# Side-chain swaps in an antibody Fv against a Nif11 domain-containing protein

The target was a Nif11 domain-containing protein from Synechococcales.

Target sequence: MARDELHPGGFSMSKQQLEQFLDKAAGSVSLKQQIDQCGTDNACLVALGRENGHTFSAATVSRWQRDHV

Starting Fv, with the heavy and light chains each numbered sequentially: VH: EVQLVQSGAEVKKPGASVKVSCKASGYTFTSEFMHWVRQAPGQGLEWIGYIFPGLGIATYRRKFQGRVTMTADTSTSTVYMELSSLRSEDTAVYYCARKNEEKTSVSGFSYWGQGTLVTVSS VL: DVQVTQSPSSLSASVGDRVTITCRSSQSLLDDDGDYTLSWYLHKPGKAPQLLIYEASNRFSGVPDRFSGSGSGTDFTLTISSLQPEDFATYYCQQRYNVYLTFGQGTKVEIK

Folding the sequences together gives this model.
Amino acid sequence: MARDELHPGGFSMSKQQLEQFLDKAAGSVSLKQQIDQCGTDNACLVALGRENGHTFSAATVSRWQRDHV
Amino acid sequence: EVQLVQSGAEVKKPGASVKVSCKASGYTFTSEFMHWVRQAPGQGLEWIGYIFPGLGIATYRRKFQGRVTMTADTSTSTVYMELSSLRSEDTAVYYCARKNEEKTSVSGFSYWGQGTLVTVSS
Amino acid sequence: DVQVTQSPSSLSASVGDRVTITCRSSQSLLDDDGDYTLSWYLHKPGKAPQLLIYEASNRFSGVPDRFSGSGSGTDFTLTISSLQPEDFATYYCQQRYNVYLTFGQGTKVEIK
């Protein structure tokens, strides 16, 4: 069992938080624009997520991109 | 079935802009990235960038940054690619493309539009 | 940024020949999941490119068994075990590094 699977904060919560953030953003012109301003800077997206009530890591963003791009 | 249908051929003068469309069907438009790739005569394939229609957010290859703009219209399931300040070397067939199905994690493009010839001549 | 270079740029071959095309990346294409983000395409004039191989070695659905991909790290190979008339085309490798994609220069396979 990987160490991250045993850590409470890393147990699929980060992916769920990113997906909830993206769903929130889909309904918000303002938030779409802010995400667009991040460009390819994943740290920017992580910070924006926190400002909007969602905590996820840059690694989670990278994995999501790998699965979808 | 997935289909990507592009707008017709364009002839432009240097310095003008062109806007090519790609209408998607057969899948959830807002859930998948759309890529643009071009091929100039006698040249290889060249990736331009992508847009995520669900958020309307795009990423461009550095070479094209500042000249290309991608947008999406979710009401018509259509992506647009606009290239400005056209030069003769922008003469190419432009393709929209989408990655393979989600069954496996895949970086390859399995769905392609039919291509749009853009000719830039004086 | 990551560059990919194909060789040869062109080759002449006969039906039935074994054809080998190489693609070399300037950096390792191994991703965090242990997969190689390298694809191969066939392209004929007037048609859209066709995906042949994804993740270095996986044959795309419907692609004939004569096409195979191999390699790791920075060095990748497309092999056509017995060339058929419909295989005379230009072949491209494509890598993804992060969110940026790059095609090789292409390899034109011509009839001898």

All structures and changes in binding described here were predicted by a computational model, and none was measured experimentally.

1. The swap L55I, in CDR-H2 of the heavy chain, gave a mutant that the model rated less likely to bind than the starting design. Heavy L55 had rested against A25, A26 and K32, in a helical part of the target. The mutant could not be placed on the target with confidence, so its contacts were unknown. Isoleucine is the same size as leucine but branches closer to the backbone, which suggested that shape mattered here as well as hydrophobicity. The starting design remained the template, the sequence in which the next swap was made.

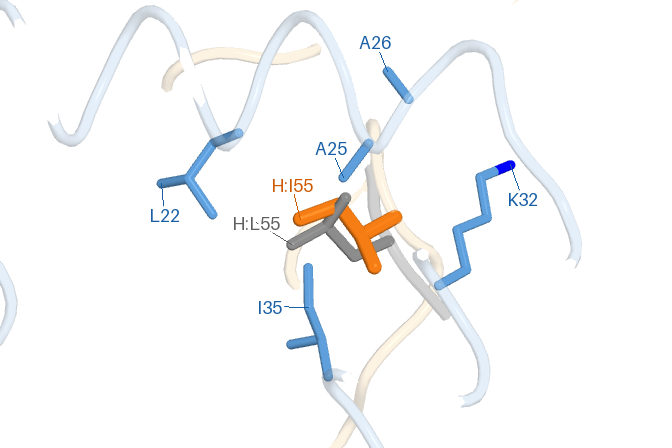
Heavy L55I, with the old side chain in gray, the new one in orange, and target L22, A25, A26, K32 and I35 in blue. The close-ups each come from a single predicted structure, whose polar contacts are dashed; the text follows the consensus of the predictions, so the two can differ.

2. With light D33W, in CDR-L1, the Fv became far more likely to bind, by the model. The aspartate had formed salt bridges with target R63 and R66, but it also sat near the negative charge of target D67. Tryptophan instead lay against target S62, R63 and R66. Light D35 replaced light D32 as a salt-bridge partner of target R66, and heavy L55 gained contact with target I35. A broad aromatic ring suits the long stems and flat charged ends of arginines, and that coverage probably outweighed the lost ion pairs. This mutant became the template.

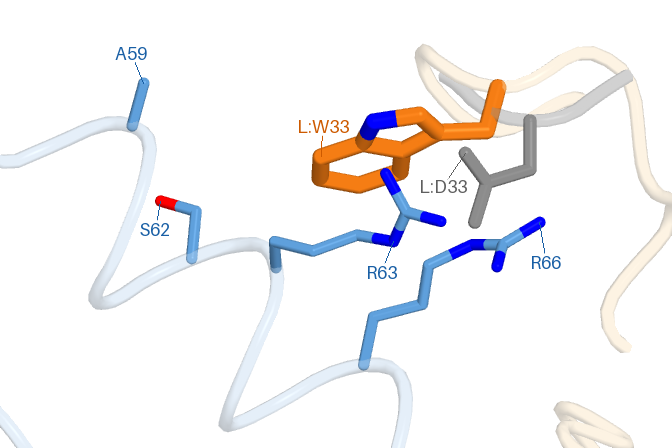
Light D33W beside target A59, S62, R63 and R66.

3. Heavy V106F, in CDR-H3, lowered the predicted likelihood of binding. Valine had sat against target R66, whereas phenylalanine only grazed target V69. Heavy S105 gained a hydrogen bond to target R66, but light R96 lost both its packing against that arginine and its hydrogen bond to the arginine's backbone. The larger side chain appeared to unsettle this part of the interface while adding little of its own, and the swap was dropped.

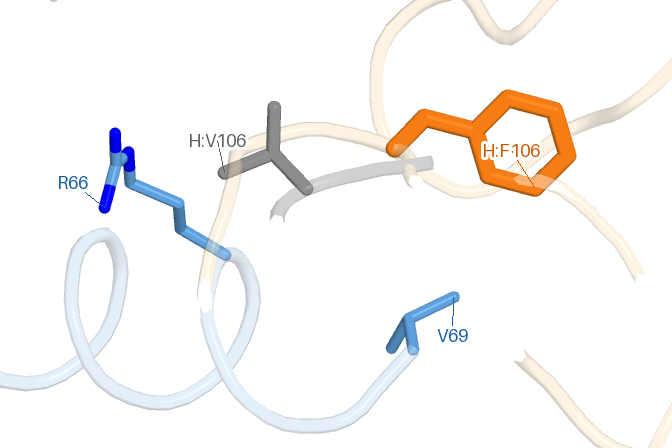
Heavy V106F with target R66 and V69.

4. The neighboring swap, heavy S105V, left the Fv about as likely to bind as the template in the model. Serine had made only marginal contact with target D67, and valine found no consistent partner. Elsewhere, heavy L55 lost its contact with target I35. Position 105 seemed to lie at the rim of the interface, where trading a hydroxyl for a nonpolar branch counted for little. The template was unchanged.

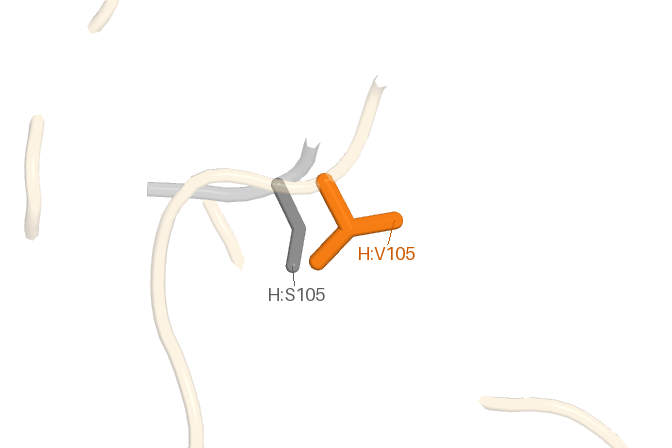
Heavy S105V, with no target residue near enough to be drawn.

5. The model judged heavy E101T, also in CDR-H3, more likely to bind. Glutamate had made no lasting contact with the target, and threonine merely brushed target D67 and H68, so direct contacts hardly explained the gain. Farther away, light E55 formed a salt bridge with target R66, heavy I57 reached target K32, and light V99 met target T40. Heavy V106 parted from target R66, as did heavy L55 from target I35. One possibility was that removing a negative charge near target D67 let the loop settle more favorably. The swap joined light W33 in the template.

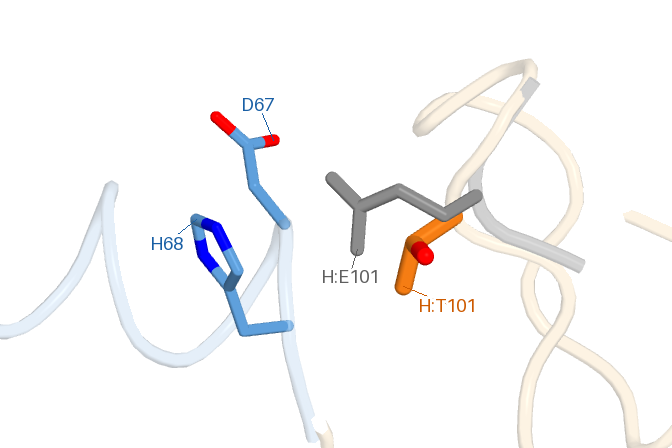
Heavy E101T near target D67 and H68.

6. Heavy K99V, at the start of CDR-H3, made binding less likely according to the model. Lysine had hydrogen-bonded to the backbone of target D67 and run alongside D67, H68 and V69 at the end of the target chain. Of these contacts, valine kept only the one with H68. Heavy T104, heavy I57 and light V99 also drew away from target D67, K32 and T40, respectively, although heavy L55 regained target I35. A short nonpolar side chain presumably could supply neither the reach of lysine nor its hydrogen bond. Lysine was retained.

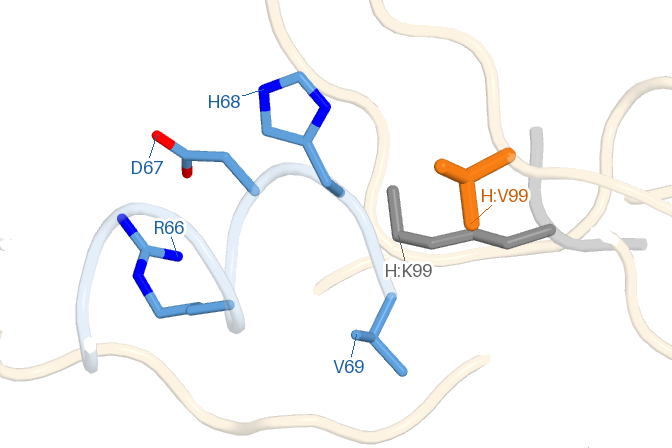
Heavy K99V alongside target R66, D67, H68 and V69.

7. In CDR-H1, heavy S31T made predicted binding neither appreciably more nor less likely. Serine had just skimmed target H68, threonine held no steady contact, and the rest of the interface was undisturbed. The extra methyl group apparently had nothing to engage at this peripheral position, and the template kept its serine.

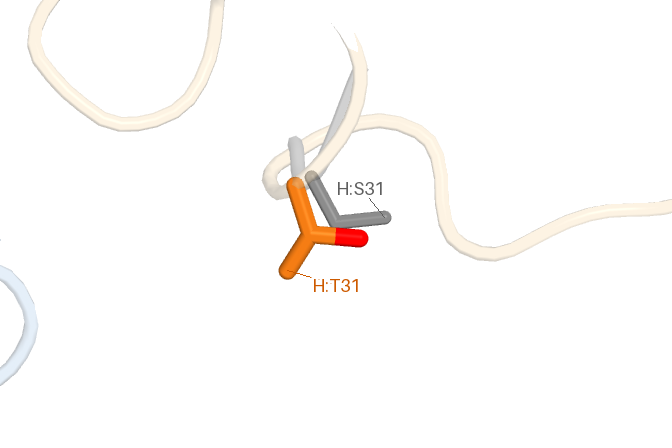
Heavy S31T, with no target residue within drawing distance.

8. Light W33D, which restored the original aspartate, produced a mutant less likely to bind by the model's estimate. The ring's contacts with target S62, R63 and R66 gave way to salt bridges with the arginines, while light D35 lost its own bridge to target R66. Heavy I57 and T104 lost contact with target K32 and D67, respectively. New interactions, including a hydrogen bond from heavy S105 to the backbone of target D67, did not make up the difference. As in mutant 2, aromatic packing seemed to serve this position better than charge pairing, and tryptophan stayed.

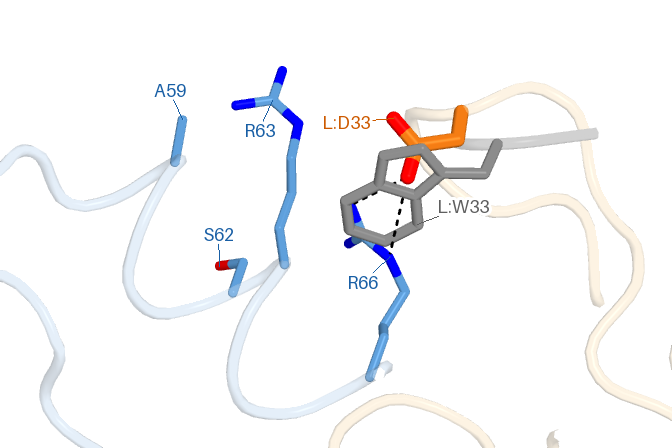
Light W33D facing target A59, S62, R63 and R66.

9. The heavy K99H mutant was far less likely to bind, by the model. No reliable arrangement of the complex emerged, so there were no new contacts to compare with the lysine's hold on target D67, H68 and V69. Histidine can donate a hydrogen bond, but it is shorter and stiffer than lysine and mostly uncharged at neutral pH. Together with the valine result, this suggested a need for length, flexibility or positive charge, without distinguishing among them. The swap was rejected.

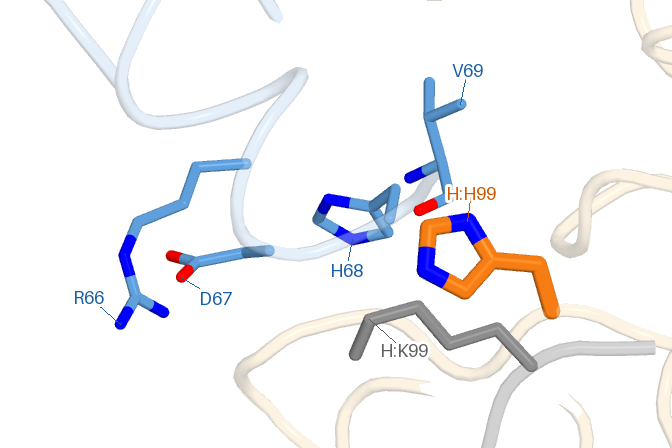
Heavy K99H laid onto the template's pose, with target R66, D67, H68 and V69.

10. Reversing a charge in CDR-L3 with light R96D sharply reduced the modelled likelihood of binding. Arginine had lain against target R66 and hydrogen-bonded to its backbone, despite their like charges. Aspartate made no stable contact at all. Heavy K99 also shifted its hydrogen bond from the backbone of target D67 to that of V69 and lost touch with target H68, while heavy T104 left target D67. An acid might look like the natural partner for a nearby arginine, but the useful interaction here was probably with the backbone, to which the short carboxylate side chain could not donate a hydrogen bond. Light R96 was kept.

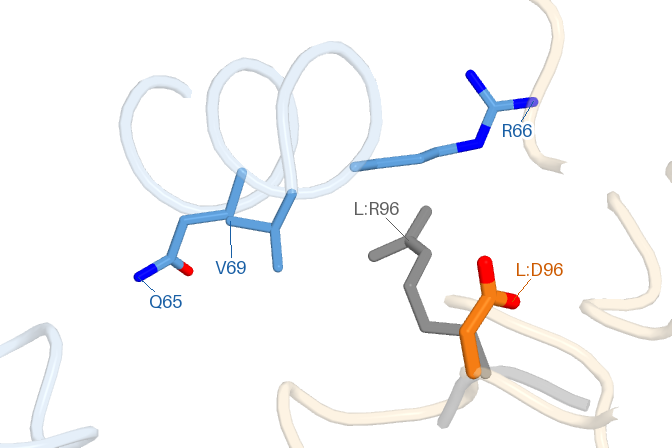
Light R96D next to target Q65, R66 and V69.

11. Heavy G54N, in CDR-H2, came out of the model about as likely to bind as the template. Glycine had lain at the fringe of target A26 and K32. Asparagine extended this faint contact to target L22 and D23 without engaging any of them firmly. Heavy T101 settled against target H68, and light R96 gained a hydrogen bond to the backbone of target Q65, with no clear net benefit. There seemed to be room for a side chain at this position, but asparagine was not carried forward.

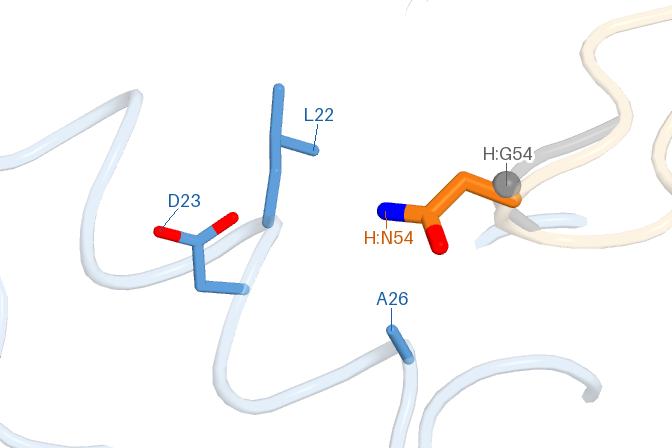
Heavy G54N with target L22, D23 and A26.

12. After the swap light W33S, the model found binding less likely. Where tryptophan had covered target S62, R63 and R66, serine scarcely reached the arginines. Light R96 lost its hydrogen bond to the backbone of target R66, heavy K99 gained one there, and heavy T104 moved off target D67. Because a small neutral residue also fell short, the advantage of tryptophan probably came from its large surface and not simply from the absence of a negative charge. The template stood.

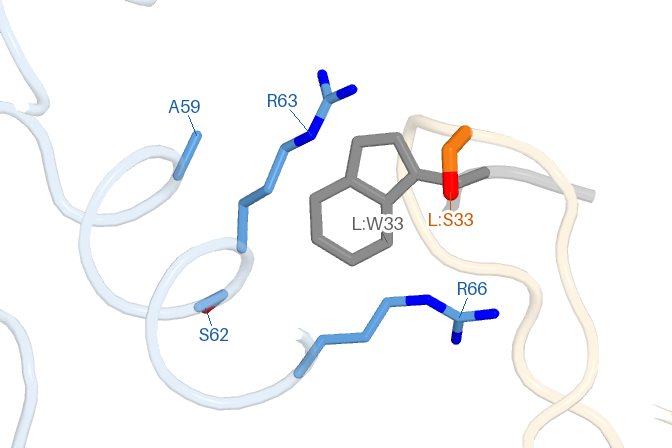
Light W33S opposite target A59, S62, R63 and R66.

13. Heavy G54K made the Fv more likely to bind in the prediction. In place of glycine's glancing contacts with target A26 and K32, lysine leaned against target L22 and A26 and formed a salt bridge with target D23. Its neighbor, heavy L55, regained contact with target I35. Lysine appeared long enough to engage the helical surface that asparagine had only skimmed, offering its hydrocarbon stem to the nonpolar residues and its charged tip to the acid. This mutant became the template.

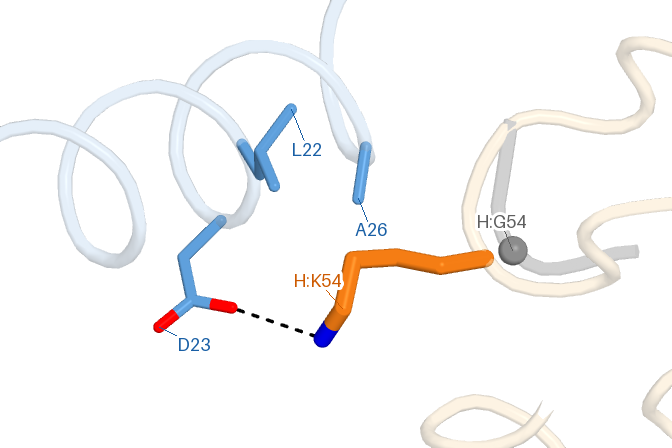
Heavy G54K beside target L22, D23 and A26.

14. Trimming a CDR-H2 side chain with heavy I57V left the computed likelihood of binding essentially unchanged. Isoleucine had touched target K32, I35 and D36, whereas valine, one carbon smaller, retained only D36. The lost contacts seemed to contribute little, perhaps because heavy K54 and L55 already held this loop against the target. Isoleucine remained in the template.

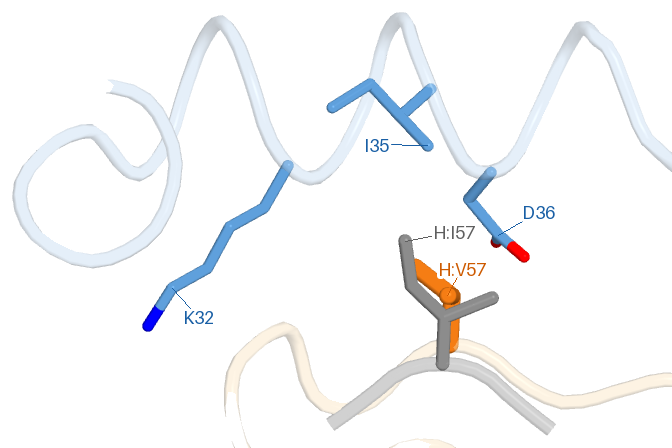
Heavy I57V near target K32, I35 and D36.

15. By the model, heavy K54Y was about as likely to bind as its lysine parent. Tyrosine replaced the salt bridge to target D23 with a hydrogen bond and lay against target D23 and A26, giving up target L22. Light Y100 gained a hydrogen bond to target T40, while heavy L55 and K99 lost their packing against target I35 and D67, respectively. A positive charge therefore seemed dispensable at position 54, provided that the side chain could rest on the helix and give target D23 a polar partner. The template kept lysine.

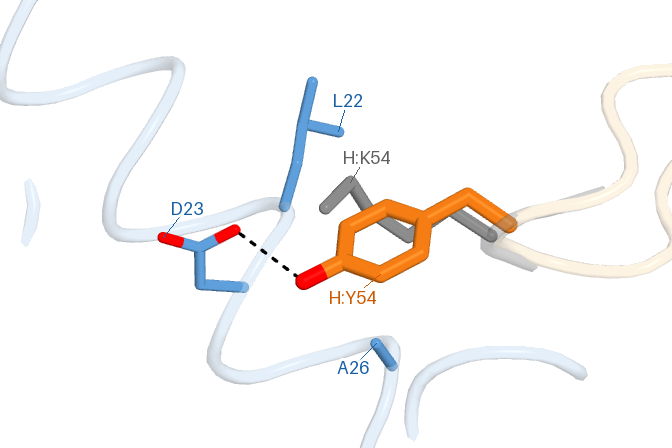
Heavy K54Y with target L22, D23 and A26.

The best design overall was mutant 13, which carried light D33W, heavy E101T and heavy G54K. The model rated it far more likely to bind than the starting Fv and predicted its interface with confidence.

Final sequence: VH: EVQLVQSGAEVKKPGASVKVSCKASGYTFTSEFMHWVRQAPGQGLEWIGYIFPKLGIATYRRKFQGRVTMTADTSTSTVYMELSSLRSEDTAVYYCARKNTEKTSVSGFSYWGQGTLVTVSS VL: DVQVTQSPSSLSASVGDRVTITCRSSQSLLDDWGDYTLSWYLHKPGKAPQLLIYEASNRFSGVPDRFSGSGSGTDFTLTISSLQPEDFATYYCQQRYNVYLTFGQGTKVEIK

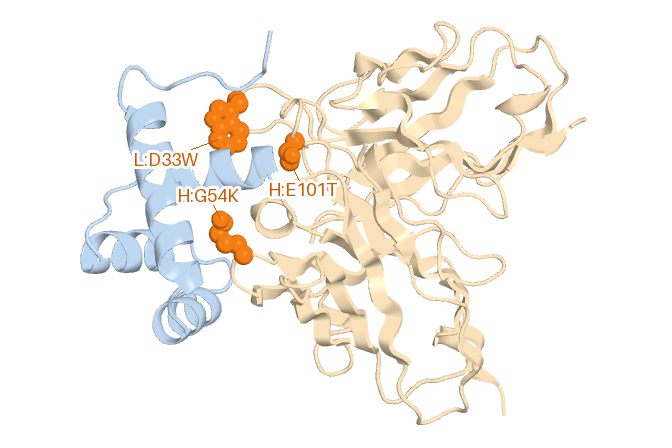
The whole final complex, with the target in pale blue, the Fv in pale orange, and the side chains that differ from the start as orange spheres.

Taken together, the predictions favored a binder that surrounded the end of the target chain, from S62 to V69. They preferred a large aromatic side chain at light 33, spread over target S62, R63 and R66, with the salt bridges to R66 left to the acidic light D31, D35 and E55. Light 96 and heavy 99 did best with long, basic side chains that hydrogen-bonded to the target backbone, and heavy 101 did better with neutral threonine than with glutamate. The rings of heavy F33, H35, Y50 and F52 together lined target W64, H68 and V69, although no swap tested them.

On the target's other helical patch, from L22 to D36, the predictions favored leucine at heavy 55 and a long side chain with a polar tip at heavy 54, where either lysine or tyrosine engaged target D23 and A26. Heavy 31, 57 and 105 tolerated the modest swaps tried. The choices to avoid, by the model, were small residues at light 33, an acid at light 96, shorter replacements for heavy K99, isoleucine at heavy 55 and a bulky ring at heavy 106.